# Mutating a minibinder against NEURL4

Target, from human Neuralized-like protein 4 (NEURL4): TLEFLENHGKNILLSNGNRTATRVASYNQGIVVINQPLVPQLLVQVRIDFLNRQWTSSLVLGVITCAPERLNFPASACALKRAAWLLRGRGVFHNGLKICEKFGPNLDTCPEGTILGLRLDSSGGLHLHVNGVDQGVAVPDVPQPCHALVDLYGQCEQVTIVNP

Starting binder, 80 residues: SKYRVTIEVEGDPEALKRVALWIRWIAEKLGLKVEIEVKDGKLRITIEGLSEELAKELAEYLKLLAEDWGLKVEVKIEES

Structure prediction before any mutation:
Amino acid sequence: TLEFLENHGKNILLSNGNRTATRVASYNQGIVVINQPLVPQLLVQVRIDFLNRQWTSSLVLGVITCAPERLNFPASACALKRAAWLLRGRGVFHNGLKICEKFGPNLDTCPEGTILGLRLDSSGGLHLHVNGVDQGVAVPDVPQPCHALVDLYGQCEQVTIVNP
Amino acid sequence: SKYRVTIEVEGDPEALKRVALWIRWIAEKLGLKVEIEVKDGKLRITIEGLSEELAKELAEYLKLLAEDWGLKVEVKIEES
Repeated sequence: TLEFLENHGKNILLSNGNRTATRVASYNQGIVVINQPLVPQLLVQVRIDFLNRQWTSSLVLGVITCAPERLNFPASACALKRAAWLLRGRGVFHNGLKICEKFGPNLDTCPEGTILGLRLDSSGGLHLHVNGVDQGVAVPDVPQPCHALVDLYGQCEQVTIVNP
Repeated sequence: SKYRVTIEVEGDPEALKRVALWIRWIAEKLGLKVEIEVKDGKLRITIEGLSEELAKELAEYLKLLAEDWGLKVEVKIEES
């Protein structure tokens, strides 16, 4: 069963059998990681439950290849300089470097209720899904094993894993 | 403003091939001019036409990337 790991950002409270993550303070320290590595045909899906529009930036979504159980998370995912492939706004980032200016929709404008999915295809391509629609390959050649990561940053205050 | 980043990496030949392919992919996506040379087991990669901020980011990124893959790396930033 997919759950968020107990090792998470300091401002996160897990609930709903560790399938819901809430950022309960500030605008950062909101990184959560999904407990099972991505494998071909696994689509990890999270729903945006609550947003606070006073912030201009919203959640970051992506994958990490480090062993997540003992990782010390920075205040925000975009500070990860190693082993991280991230989607922020419309940009794709690897280890802190923006490697693509525009991919998929702008995550900063996704409304409450949006279901965001991550899938690793058999060739190592990382796919983003938005409300069930595959946006294509965000970045190729992502190593396995890797884990899905969500940073409840800025606007984003709560997400829930909605996989069956 | 124009800056150049040069990196020289050495190590396992398979890691060198993979890093070269990845950097070429990134350069294409970012519209950057890149030269890649291989000689005597070393890979030299030169990226031109950079802003100062991007040059600094790219240098740090490439250094850490190479180190994570077990490669020895030297990085230089030059105003061009």

The target site combines hydrophobic strand residues (W85, L97, I99) with polar H94 and N95, flanked by a loop bearing R82 and another bearing P140, D141 and P143. Two binder helices face it. All structures and binding effects here come from computation, not measurement.

Each design mutates the parent, the best binder so far.

## 1. W22->M, I47->F

Problem: W22->M with I47->F: good idea or bad idea for binding?

Solution: Bad idea; predicted binding drops. On helix 1, W22 lies against target H94, I99, V139 and P140. The slimmer methionine keeps P140 but trades the others for W85 and D141. Binder strand position 47 has no steady target contact either way. The parent stays.

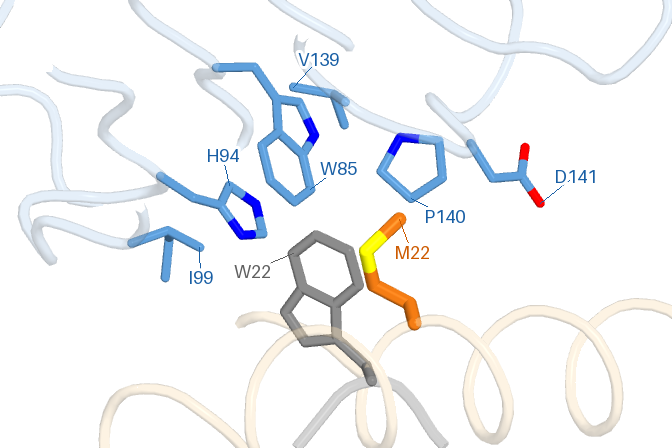
W22->M near target W85, H94 and I99, with the old side chain gray, the new orange and target residues blue. These views use one predicted model apiece and draw its polar contacts as dashes; the discussion ignores those that don't recur across predictions.

## 2. W22->M, I26->F

Problem: Do W22->M and I26->F make this a better binder?

Solution: No, a far worse one in prediction, so both are dropped. The parent's W22 and I26 both touch target I99, whereas the mutant cannot be placed reliably. Reshaping these helix neighbors together may spoil their shared packing.

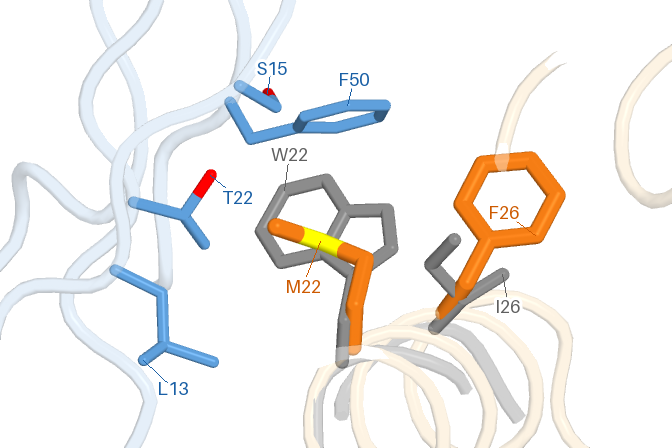
W22->M and I26->F, with the parent overlaid on the new pose, near target L13, S15, T22 and F50.

## 3. W22->M, W69->F

Problem: True or false: the W22->M, W69->F variant binds less tightly than the parent.

Solution: True; predicted binding is far weaker, and the parent stays. No trustworthy pose emerges. Binder W69, on helix 2, has no steady target contact to lose, so contacts leave the size of the drop unexplained.

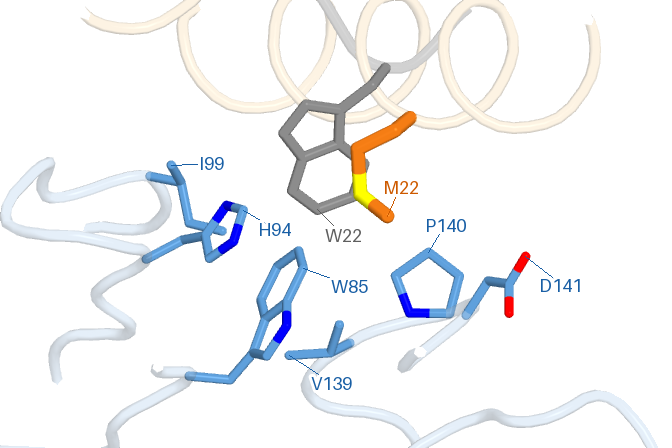
W22->M beside target H94, I99 and P140.

## 4. W22->M, S80->T

Problem: Do W22->M and S80->T weaken or strengthen binding?

Solution: They slightly weaken predicted binding and are not kept. Binder M22 again gives up target H94, I99 and V139 for W85 and D141, while binder W69 gains target D141 and P143. The binder's terminal residue 80 has no lasting target contact in either form.

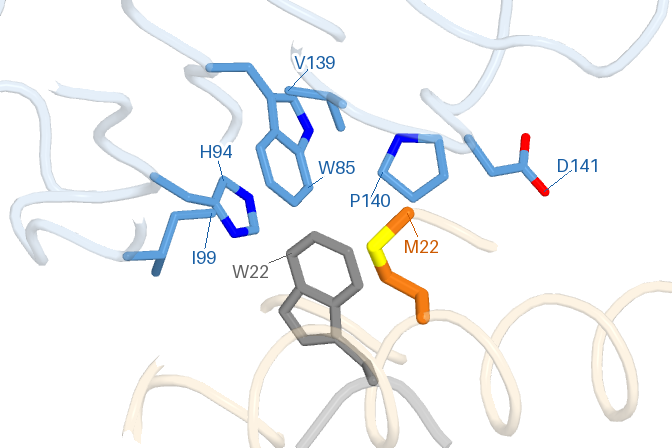
W22->M beside target W85, P140 and D141.

## 5. W22->M, L64->M

Problem: Could W22->M and L64->M give the binder a tighter hold?

Solution: No, the modelled hold is slightly looser, and the parent stays. Binder M22 repeats its exchange of contacts. Binder L64 only grazes target K81, and methionine adds equally faint contact with R82 and N95. Every W22->M design falls behind, which casts suspicion on methionine, though none tests it alone.

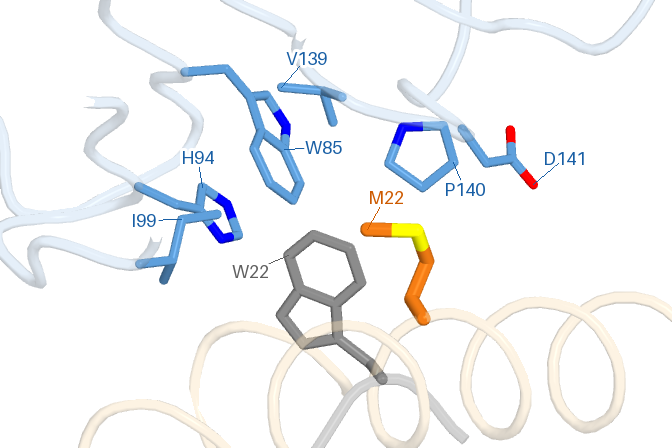
W22->M among target W85, I99 and V139.

## 6. R18->Y, L21->R, W22->L, L58->M, W69->Y

Problem: R18->Y, L21->R, W22->L, L58->M and W69->Y: good idea or bad idea?

Solution: Good idea; predicted affinity rises, and this becomes the parent. Binder Y18 keeps arginine's hydrogen bond to the target D141 backbone and adds packing against D141 and P143. Binder R21 forms a salt bridge with that same aspartate, which leucine cannot offer.

Binder L22 rests on target W85 in place of tryptophan's broader contacts, so a large ring there seems dispensable in this setting. Binder M58 turns a glancing contact with target L97 into packing, and binder Y69 now brushes target P143. No single mutation can claim the gain.

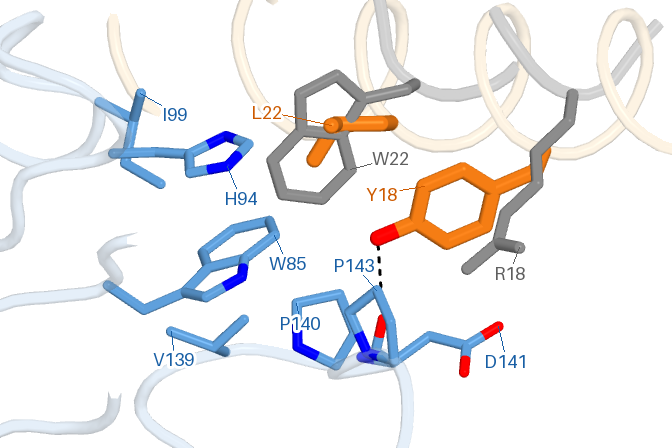
W22->L and R18->Y near target W85, D141 and P143.

## 7. W25->L, L30->D, M58->F

Problem: Do W25->L, L30->D and M58->F make a better binder?

Solution: No, it is predicted to be far worse, and the parent stays. Binder W25 and L30 cover target I99, W25 also meets target P140, and binder M58 meets target L97. The mutant has no dependable pose. Shrinking a ring and putting charge beside hydrophobic I99 are plausible costs.

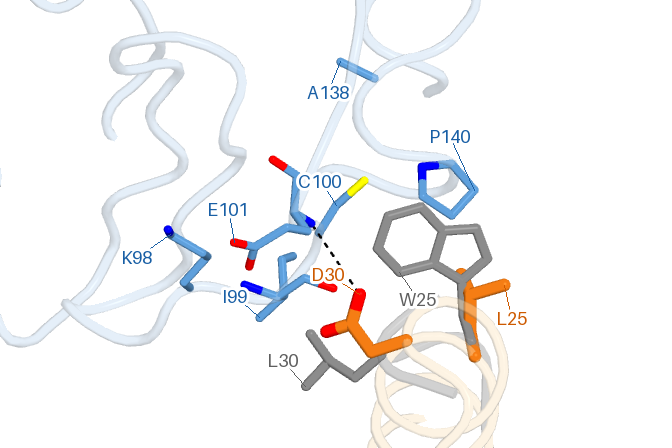
L30->D and W25->L near target K98, I99 and P140.

## 8. Y18->K, K29->V, Y61->F

Problem: True or false: Y18->K, K29->V and Y61->F together loosen binding.

Solution: True, predicted binding falls sharply, so none is kept. In the parent, Y18 engages target D141 and P143, K29 skims target I99, and Y61 hydrogen-bonds to target H94 while contacting H94, N95 and L97. The mutant's placement is uncertain, but losing Y18's ring or Y61's hydroxyl may matter.

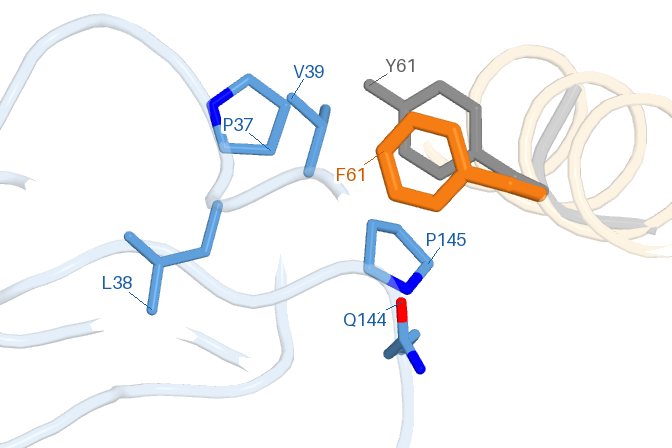
Y61->F, with the parent overlaid on the new pose, near target P37, L38 and Q144.

## 9. L30->M, L54->M, D68->E, Y69->W

Problem: Do L30->M, L54->M, D68->E and Y69->W weaken or strengthen binding?

Solution: They strengthen it in prediction, giving a new parent. Binder D68 has a salt bridge to target R82. The longer glutamate instead lies against target R82 and A83 and hydrogen-bonds to N95 and the A83 backbone. Binder W69 settles on target P143, which tyrosine only brushes.

Like the leucines they replace, M30 contacts target I99 and M54 grazes target L97. Binder W25 and E57 gain packing on target V139 and L97, respectively. Extra reach may help, but the mutations are not separated.

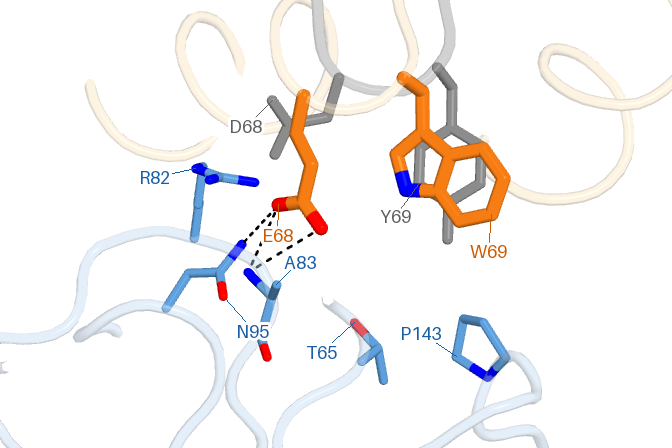
D68->E and Y69->W near target R82, A83, N95 and P143.

## 10. Y18->R

Problem: Could Y18->R alone tighten the hold?

Solution: No, the computed hold is far looser, so Y18 stays. Arginine keeps the backbone hydrogen bond to target D141 and adds a salt bridge, but loses packing on D141 and P143. Among other shifts, binder M30 leaves target I99. This loop appears to suit a ring better than a flexible, charged chain.

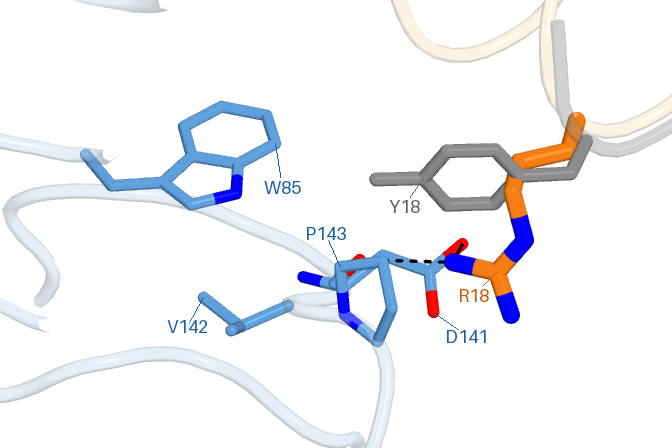
Y18->R beside target W85, D141 and P143.

## 11. D40->G, K42->T

Problem: D40->G with K42->T: good idea or bad idea?

Solution: Mildly bad; predicted binding slips slightly, and the parent stays. Binder loop position 40 and strand position 42 lack steady target contacts before and after, so contacts offer no explanation.

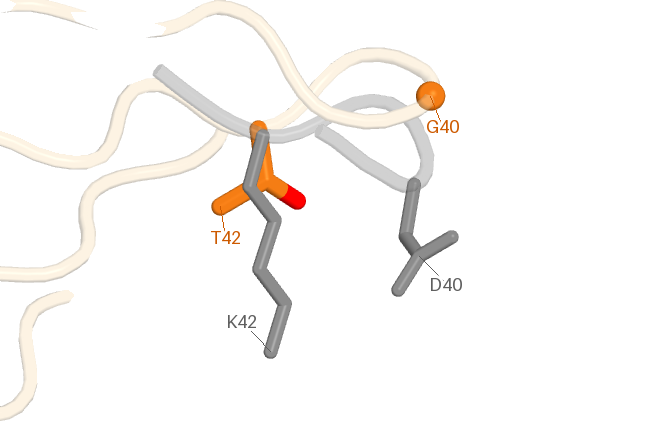
D40->G and K42->T, with no target residue close enough to draw.

## 12. V34->L, I47->L, E79->L

Problem: Do V34->L, I47->L and E79->L make a better binder?

Solution: Yes, by prediction, and this becomes the parent. All three sit on binder strands, where neither old nor new residues steadily touch the target. The leucines might support the fold behind the helices, but the contacts do not explain the gain.

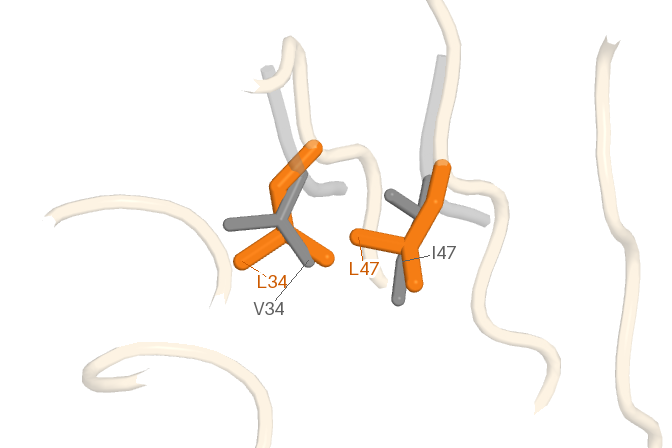
V34->L and I47->L, with no target residue near enough to show.

## 13. W25->F, I26->F, Y61->V

Problem: True or false: the W25->F, I26->F, Y61->V variant binds less tightly than the parent.

Solution: True, much less tightly as modelled, so the parent stays. Binder position 25 keeps target P140 but exchanges I99 for V137 and A138. Binder F26 spreads beyond target I99 to W85, V92, C100 and P140. Binder V61 touches target L97 and I99 but lacks tyrosine's bond to H94.

The pose shifts, taking binder K29 and M30 off target I99 and bringing binder E57 near the like-charged target E101. The broader packing of F26 may come at the expense of overall fit.

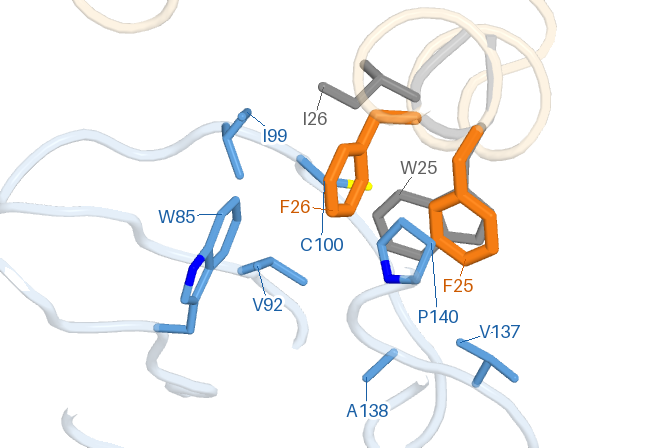
I26->F and W25->F, with the parent overlaid on the new pose, near target W85, I99 and P140.

## 14. Y18->R

Problem: Does Y18->R weaken or strengthen binding in the current parent?

Solution: It greatly weakens predicted binding and is discarded. Arginine retains the hydrogen bond to target D141 and, this time, contact with P143, while a salt bridge replaces packing on D141. Binder W25, K29 and M30 all lose target I99. Both Y18->R designs suggest that tyrosine helps seat helix 1.

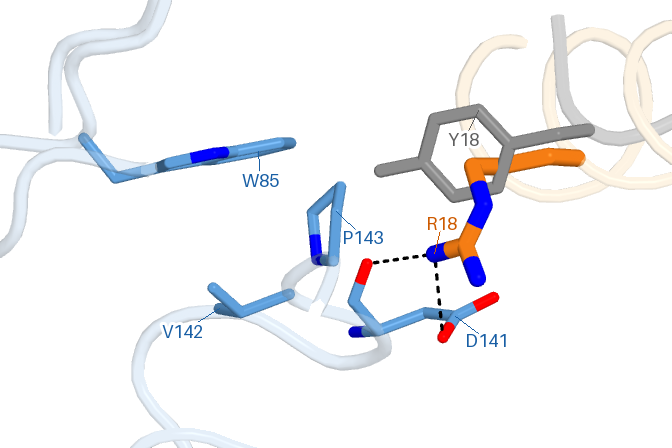
Y18->R near target D141, V142 and P143.

## What the target wants

Design 12 is the best overall. It carries forward designs 6 and 9 and is predicted to bind far better than the start.

Final sequence: SKYRVTIEVEGDPEALKYVARLIRWIAEKMGLKLEIEVKDGKLRITLEGLSEEMAKEMAEYLKLLAEEWGLKVEVKIELS

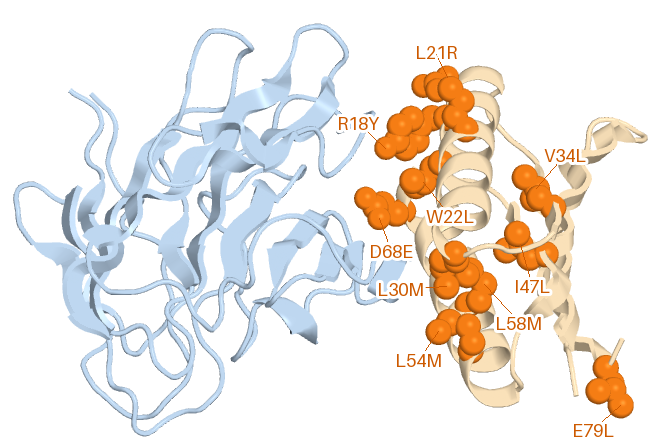
The final complex, with the target pale blue, the binder pale orange and side chains that differ from the start as orange spheres.

On binder helix 1, the predictions favor tyrosine over arginine at 18, against target D141 and P143, the only preference tested in isolation. The favored helix also offers positive R21 to target D141, leucine at 22 to target W85, and hydrophobic W25, I26 and M30 to target I99.

On helix 2, they favor M58 against target L97, Y61 with its hydroxyl toward target H94, a long polar E68 reaching target A83 and N95, and aromatic W69 on target P143. Leucines at binder positions 34, 47 and 79 are favored as a group.

The predictions disfavor combinations that put methionine at binder position 22, phenylalanine at 26 or aspartate at 30, shrink W25, or replace either interface tyrosine. An added salt bridge does not appear to repay lost packing along helix 1.